The binder, a nanobody, covered a surface formed by the ends of two helices, the adjoining loops and the C-terminal tail of its target, PTS sugar transporter subunit IIB from Atopobiaceae. All structures were computed, and binding outcomes were inferred from them without any measurement.

Target sequence: MYKALVVCKAGMGSSMMLKIKADQVIKENGFPIITQHGSLDDIDSFGGDLILTQADFADKIEHPKAYVASVDSILNKDEIKKALEGFLATKDWKPSEQ

Starting nanobody: QVQLQESGGGLVQAGGSLRLSCAASGTTSNIYLSGWYRQAPGKERELVASITKGGVTNYADSVKGRFTISRDNAKNTVYLQMNSLKPEDTAVYYCAVRSTSPSDYSVVSDYWGQGTQVTVSS

The predicted pose of the binder on its target:
């Protein structure tokens, strides 16, 4: 299960809305992603795999390990789906051990 | 449970084309990643191309511009169009999918086809 931090520049209300929509997309598509929403202060201490945010804020995020995914519209489920799939497509996919 | 049926392999002259198909059946709703691997004699199995449910693709550098992965969601089928084939592309090609459990998305399973031989003669 991959861990995602959802954060928006506009604050906790926007990050919660993006999280709600992302959770709907995850459930609809069977993605192995669990989300938490937070603020800018949570980025440095975040130990997970993915940061989901707005596109106009994404280039200001620095994180040593997490993939940064972005959307232009926090309510557009198709954009959110593509952003999450961009992350899933980058993960090393090796055969399960036999 | 997911079952995979591969087709489309065979013998082809260098510069030719082949199209591989992989039809998935069973519990397919939570398949989030599909793709093709290949294994040449004496070599490790390597990723050739992958595609997500929504169509985001990834390719090995050795096949970029020559191979195209695509999917038909209505048929639960993934295709690999292989153009400008080279003898170095000779391998067994395996279809694979990655799925979560409908009851527990923390449970991730990989399913593999039986493999189909692609042989490219000079």
């Amino acid at each position: 299960m991959y861990k995602a931090l959802v954060v928006c520049k506009a604050g906790m209300g926007s990050s919660m809305m993006l999280k709600i929509k992302a959770d709907q997309v995850i459930k609809e598509n069977g993605f192995p992603i669990i989300t938490q929403h937070g603020s800018l202060d949570d980025i440095d201490s975040f130990g997970g795999d993915l940061i989901l945010t707005q596109a106009d804020f994404a280039d200001k995020i620095e994180h040593p390990k997490a993939y940064v995914a972005s959307v232009d519209s926090i309510l557009n489920k198709d954009e959110i789906k593509k952003a999450l799939e961009g992350f899933l497509a980058t993960k090393d996919w090796k055969p399960s051990e036999q | 449970q997911v079952q995979l049926q591969e087709s489309g392999g065979g013998l082809v002259q260098a510069g030719g084309s082949l199209r591989l198909s992989c039809a998935a059946s069973g519990t397919t709703s939570n398949i989030y990643l599909s793709g093709w691997y290949r294994q040449a004699p004496g070599k490790e199995r390597e990723l050739v191309a992958s595609i997500t449910k929504g169509g985001v693709t990834n390719y090995a550098d050795s096949v970029k511009g020559r191979f195209t992965i695509s999917r038909d969601n209505a048929k639960n089928t993934v295709y690999l169009q292989m153009n400008s084939l080279k003898p170095e592309d000779t391998a067994v090609y395996y279809c694979a999918v990655r799925s979560t459990s409908p009851s527990d998305y923390s449970v991730v399973s990989d399913y593999w086809g039986q493999g189909t031989q692609v042989t490219v003669s000079s």

Residues were numbered sequentially along each chain, not by an antibody scheme. In the starting model, CDR1 and CDR3 met the target loop from G30 to P32, CDR2 lay against the helix bearing E85, and framework and CDR residues surrounded W93 of the target's tail. Each mutant was made from and compared with the best design so far, termed the reference. Substitutions were always in the binder and were carried forward only where stated.

## Mutant 1

The K53->I/N58->L/R98->W mutant was predicted to be severely impaired in binding. In the reference, the K53 backbone hydrogen-bonded to target E85, N58 grazed target A89, and R98 lay against target W93. The mutant could not be placed reliably, and no single substitution could be blamed.

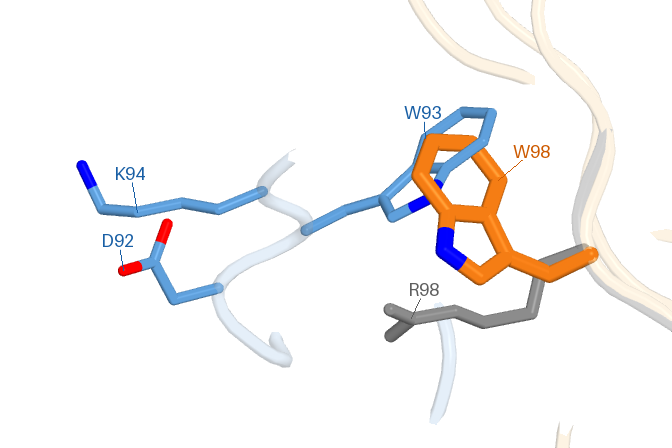
R98->W overlaid on the reference pose near target D92, W93 and K94, with the old side chain gray, the new one orange and target residues blue. Only one of the repeated predictions is pictured each time, with dashes for its possible hydrogen bonds; a bond that most other predictions lack is treated as absent in the text.

## Mutant 2

When Y105->K was made, predicted binding fell sharply. This CDR3 tyrosine had covered target I26, K27 and G30 and hydrogen-bonded to the K27 backbone, whereas lysine gave no dependable complex. Losing the ring's nonpolar surface, or adding positive charge beside target K27, may have been responsible.

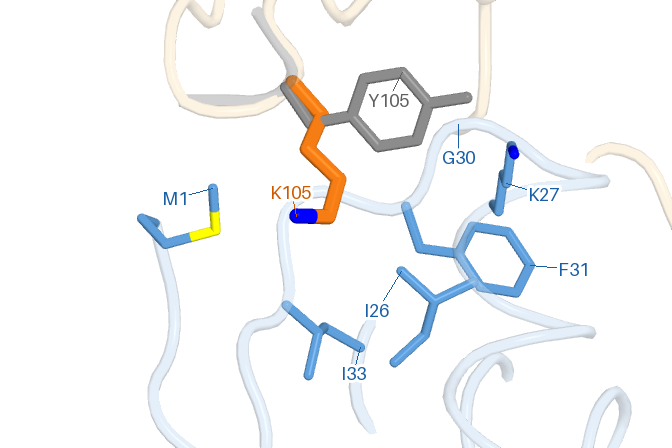
Y105->K beside target I26, K27 and G30.

## Mutant 3

Carrying S34->T/N58->L/R98->V, the binder was expected to attach far less firmly. S34 and N58 had only brushed target W93 and A89, respectively, while R98 had rested on W93. Valine may have been too short to replace the arginine, but the model was too uncertain to show this.

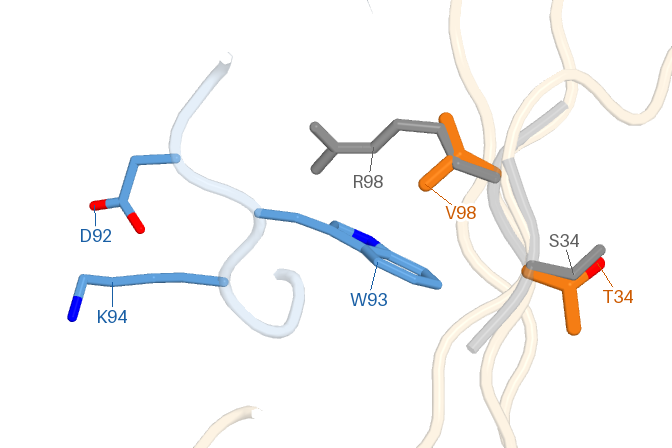
R98->V and S34->T on the reference pose, near target D92, W93 and K94.

## Mutant 4

In modelled binding, the Y32->R/D110->V mutant was greatly impaired. Y32 in CDR1 had packed against target F31, P32 and L88, and D110 in CDR3 had hydrogen-bonded to target W93 and the S96 backbone. Arginine was a poor match for a nonpolar patch and a valine side chain could accept no hydrogen bond, so either might explain why no clear pose emerged.

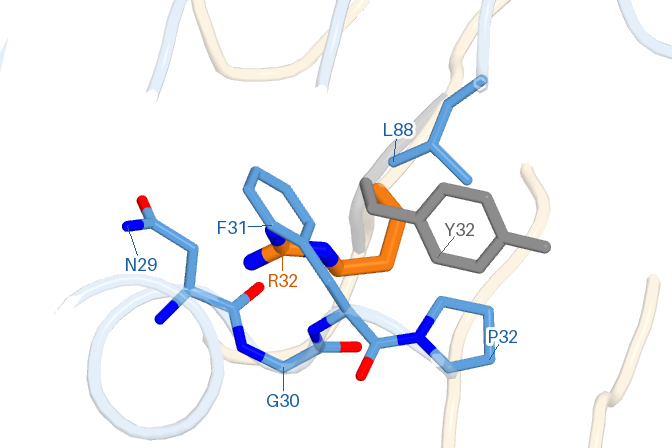
Y32->R on the reference pose, facing target F31, P32 and L88.

## Mutant 5

With Y32->T alone, predicted binding dropped steeply, and the nanobody's placement became uncertain. The small, polar threonine probably could not span target F31, P32 and L88 as the aromatic ring had.

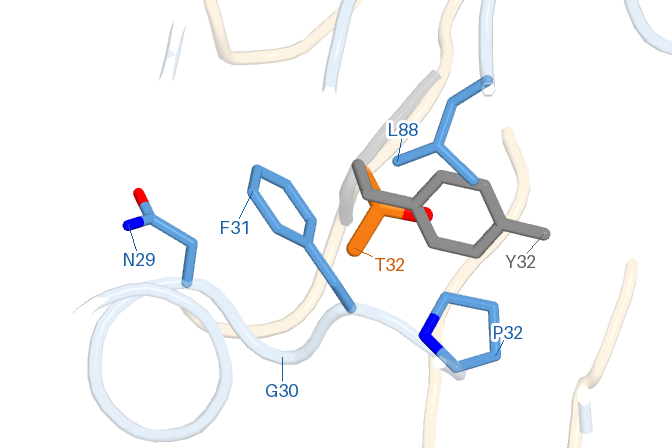
Y32->T superimposed on the reference beside target F31, P32 and L88.

## Mutant 6

A binder bearing G35->F/A96->W/D110->L was predicted to hold the target much more weakly. All three positions had bordered target W93: G35 marginally, A96 through packing and D110 through a hydrogen bond. No trustworthy complex resulted, perhaps because two new rings crowded the tryptophan's space or because leucine lacked the carboxylate.

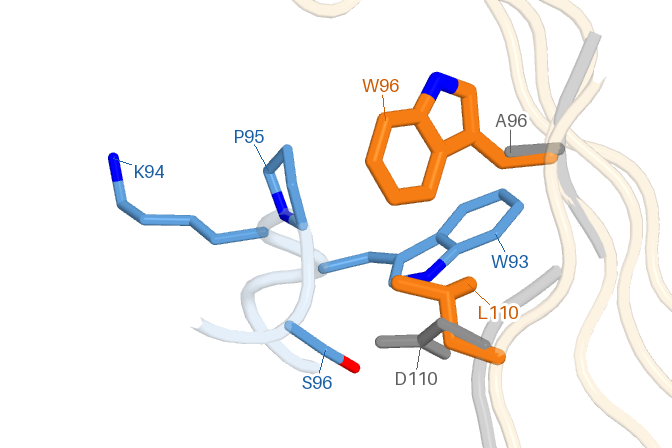
D110->L and A96->W on the reference pose, along target W93 to S96.

## Mutant 7

Computed binding of the S34->D/T52->V/G55->R mutant was heavily impaired. T52 in CDR2 had donated a hydrogen bond to target E85, which the similarly shaped valine could not do. S34 had skimmed target W93, and G55 target K82 and E85, so the new charges may also have interfered. Without a settled pose, these explanations remained open.

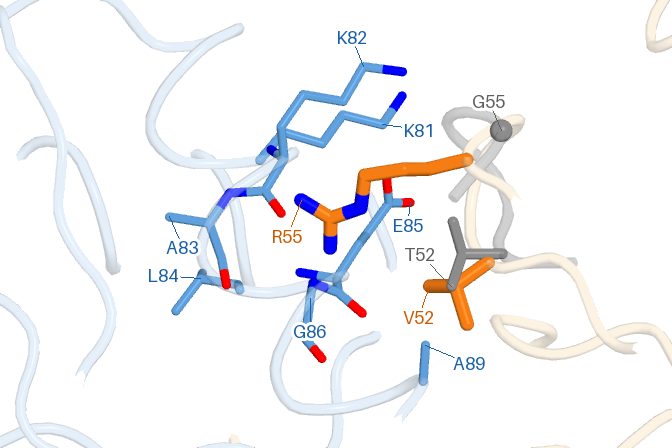
T52->V and G55->R on the reference pose, against the target helix at K82 and E85.

## Mutant 8

Introducing Y32->I/D110->Q lowered predicted binding greatly and left the complex poorly defined. Isoleucine remained hydrophobic but offered no flat ring to target F31, P32 and L88. Glutamine, longer than aspartate and uncharged, may have missed the hydrogen bonds to target W93 and S96.

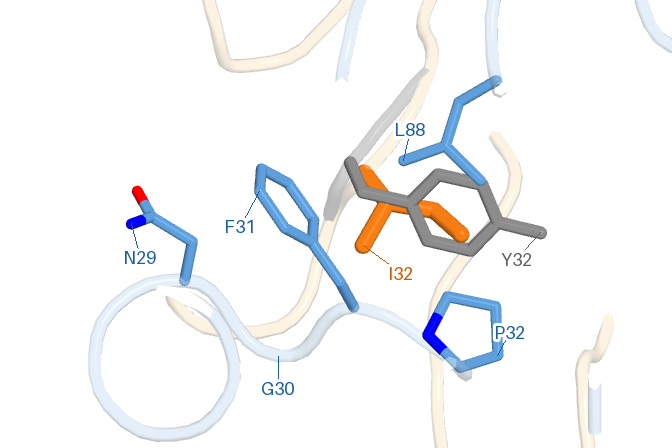
Y32->I overlaid on the reference near target F31, P32 and L88.

## Mutant 9

With K53->R/G54->I, the binder was expected to attach much less firmly. Both original CDR2 residues had bonded through their backbones, K53 to target E85 and G54 to target K82 and E85. No reliable arrangement was found. Replacing glycine so near the helix was chemically the more drastic change, although this pair did not isolate it.

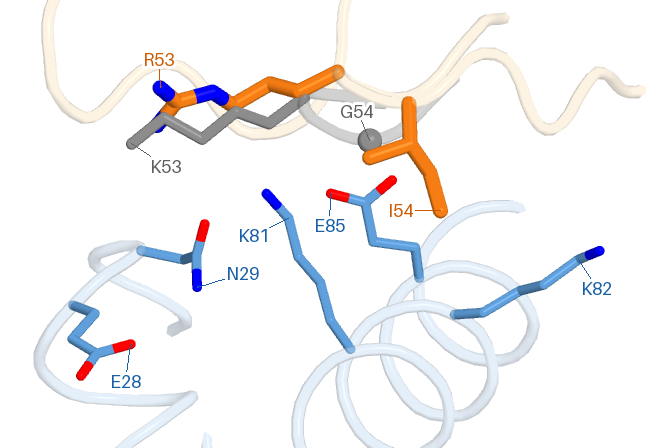
G54->I and K53->R near target K81, K82 and E85.

## Mutant 10

The K53->G/Y105->L mutant was improved in predicted binding. G53 kept the backbone hydrogen bond to target E85, which evidently needed no lysine side chain. L105 packed against target M1 and G30, giving up the tyrosine's contacts with I26 and K27. A more flexible CDR2 or a better nonpolar fit in CDR3 could have helped, and both substitutions entered the reference.

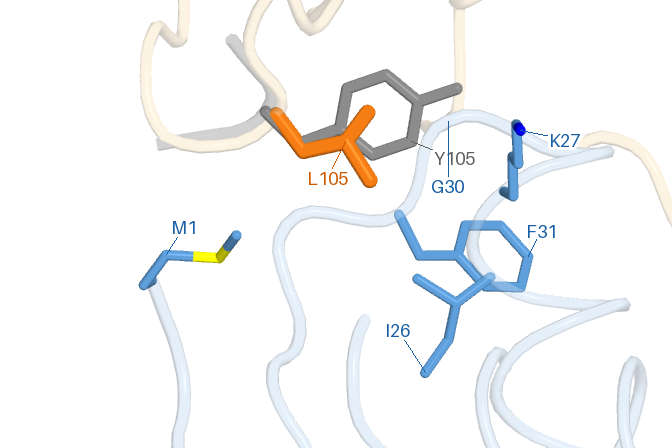
Y105->L among target M1, I26, K27 and G30.

## Mutant 11

When Y32->W/L33->T/L105->D was made, modelled binding declined drastically, with no credible pose. The reference had used Y32 against target F31, P32 and L88, L33 against target W93, and L105 against target M1 and G30. Tryptophan may have been too large, and exchanging two leucines for polar residues probably cost hydrophobic packing.

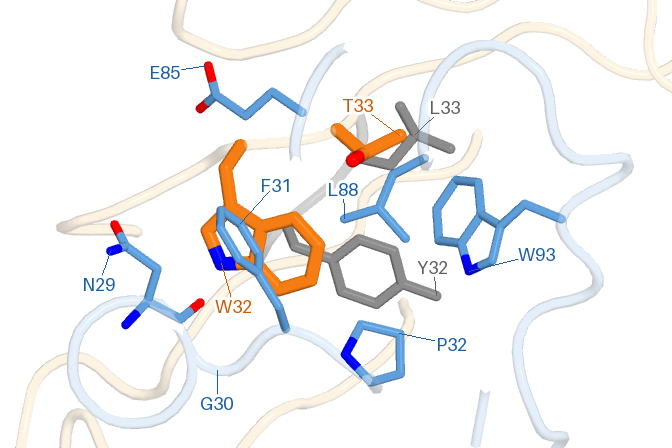
Y32->W and L33->T near target F31, P32, L88 and W93.

## Mutant 12

Carrying S50->I/N58->L/V107->I, the binder was predicted to attach more firmly. In CDR2, I50 retained the contact with target W93 and plausibly gave the indole a larger nonpolar partner. L58 lost a hydrogen bond that N58 had by then formed with the target A89 backbone, and only lightly touched A89 and T90. Neither residue at CDR3 position 107 engaged the target consistently.

Elsewhere, binder Y32 gained a hydrogen bond to target D92 and binder L33 reached target L88 and D92, while framework W112 left target P95. All three substitutions were carried forward, their separate contributions unresolved.

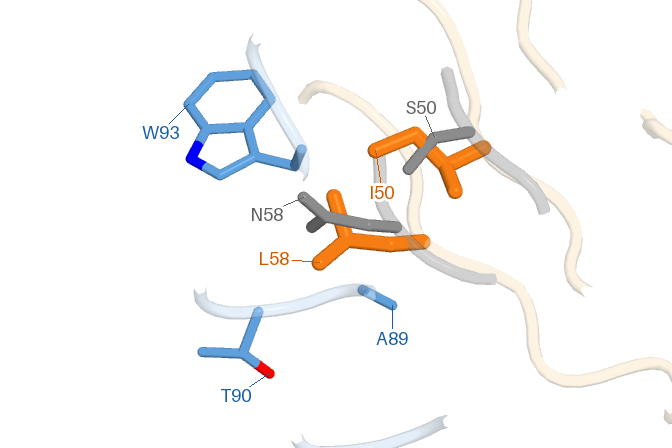
S50->I and N58->L beside target A89, T90 and W93.

## Mutant 13

The Y32->P/R98->F mutant was strongly impaired in computed binding. In this reference, both positions engaged target D92, Y32 by a hydrogen bond and R98 by a salt bridge. Neither replacement could supply those bonds, and proline also removed the ring that had covered target F31, P32 and L88. The resulting orientation was too uncertain to interpret.

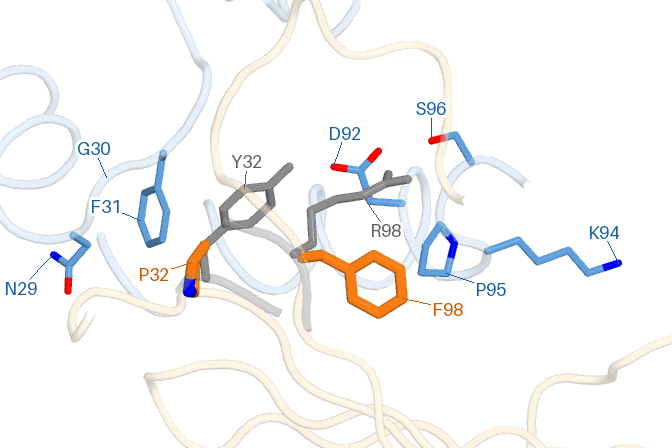
Y32->P and R98->F on the reference pose, near target F31, D92 and P95.

## Mutant 14

With Y32->F, predicted binding rose. Phenylalanine preserved the packing on target F31, P32 and L88 but lacked the hydroxyl that had bonded to target D92. That aspartate also lost its contact with binder L33 and its salt bridge with binder R98. In exchange, binder A96 and W112 packed against target P95, and binder D110 regained its hydrogen bond to target W93.

Together with Y32->T, this suggested that the ring was what mattered, and that releasing D92 let the tail settle more favorably. The mutant became the reference.

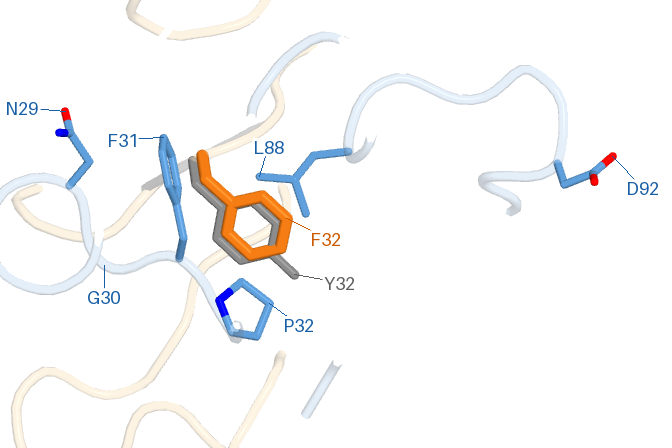
Y32->F with target F31, P32, L88 and D92.

## Mutant 15

A binder bearing V97->F/T100->L was expected to grip far more weakly. In CDR3, T100 had fitted against target G30 and P32 and hydrogen-bonded to the G30 backbone, whereas V97 had scarcely reached target W93. The missing hydroxyl or the added bulk might have accounted for the lack of a well-defined complex.

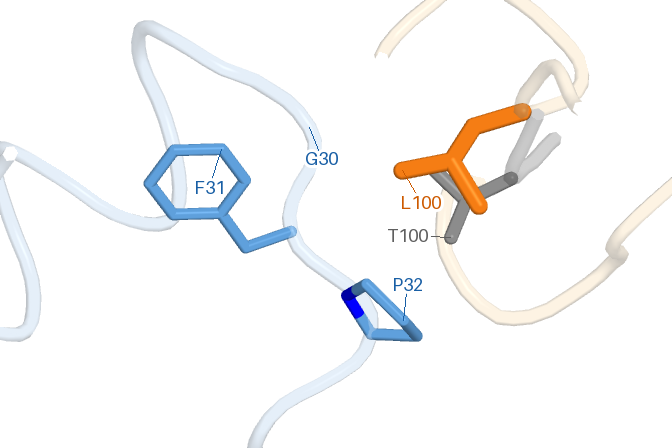
T100->L beside target G30, F31 and P32.

## Mutant 16

The G54->I mutant was severely impaired in predicted binding. It still adopted a defined pose, in which I54 kept the backbone bond to target E85 and added packing on K81, K82 and E85. However, binder V56 lost contact with target K82 and E85, and binder L58 with target T90. The branched side chain may have displaced the rest of CDR2, costing more than its own contacts returned.

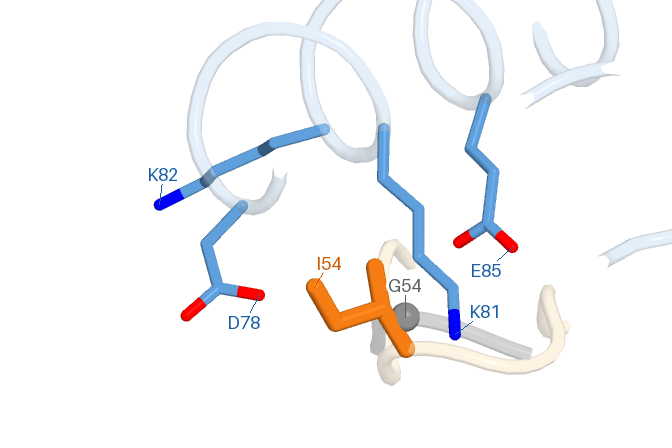
G54->I against target K81, K82 and E85.

## Mutant 17

Making L33->Y/G53->Y reduced modelled binding by a wide margin. L33 had sat against target L88 and W93, and the G53 backbone had bonded to target E85. No convincing pose remained. Because position 53 had earlier accommodated lysine, crowding at position 33 seemed the likelier cause, though it was not tested alone.

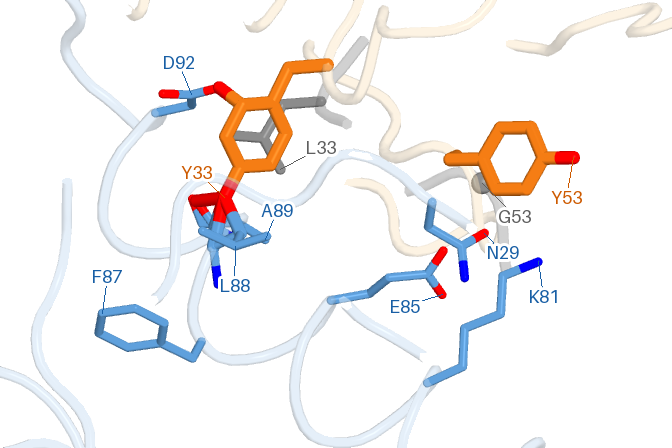
L33->Y and G53->Y near target E85, L88 and D92.

## Mutant 18

Carrying L33->A/R98->I/L105->M, the binder was predicted to attach far less firmly and could not be positioned with confidence. L33 and R98 had both flanked target W93, so shortening them may have exposed its ring. Methionine was a milder replacement for L105, which by then lay on target I26 and G30, but its own effect was unknown.

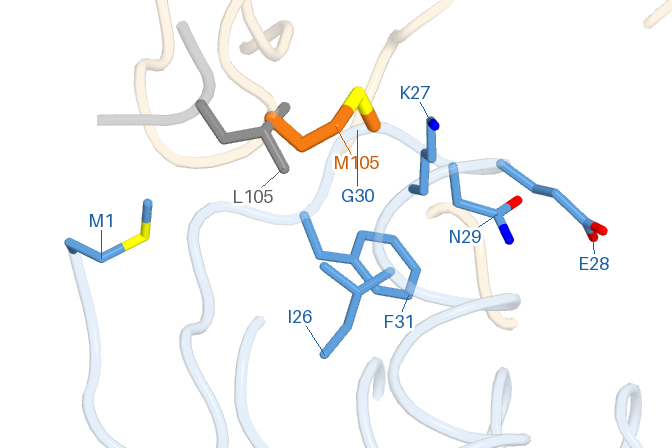
L105->M on the reference pose, near target M1, I26 and G30.

## Final design and preferences of the target

The best design was mutant 14, which carried Y32->F/S50->I/K53->G/N58->L/Y105->L/V107->I. Its interface was confidently modelled, and its predicted binding far exceeded that of the starting nanobody.

Final sequence: QVQLQESGGGLVQAGGSLRLSCAASGTTSNIFLSGWYRQAPGKERELVAIITGGGVTLYADSVKGRFTISRDNAKNTVYLQMNSLKPEDTAVYYCAVRSTSPSDLSIVSDYWGQGTQVTVSS

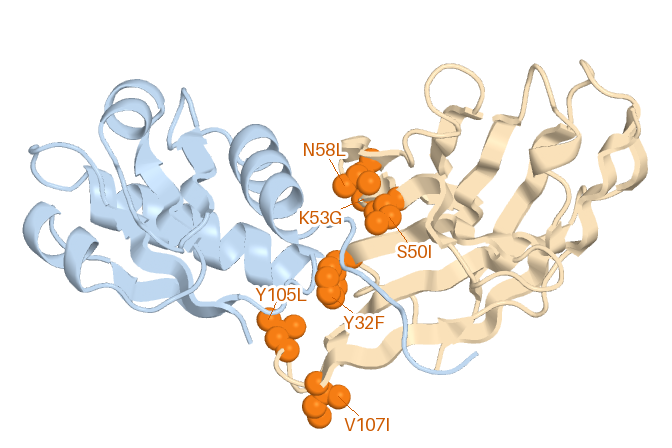
The final complex, with the target pale blue, the binder pale orange and side chains that differ from the start as orange spheres.

The predictions favored a largely nonpolar cradle for target W93 and P95, built from binder L33, Y37, I50, A96, R98 and W112, with Y37, D110 and W112 hydrogen-bonding to the tail. The target patch of F31, P32 and L88 was best served by phenylalanine at binder position 32. Near target G30, the favored design kept the hydrogen-bonding T100 and an uncharged, hydrophobic residue at 105. At target E85 it presented a compact CDR2, bonding through T52 and the backbones of G53 and G54, with V56 and L58 packing nearby.

The clearest things to avoid, each shown by a single substitution, were a small polar residue at binder position 32, lysine at 105 and branched bulk at 54. Every mutant that altered L33, R98 or D110 was also predicted to bind much worse, although other substitutions always accompanied those changes.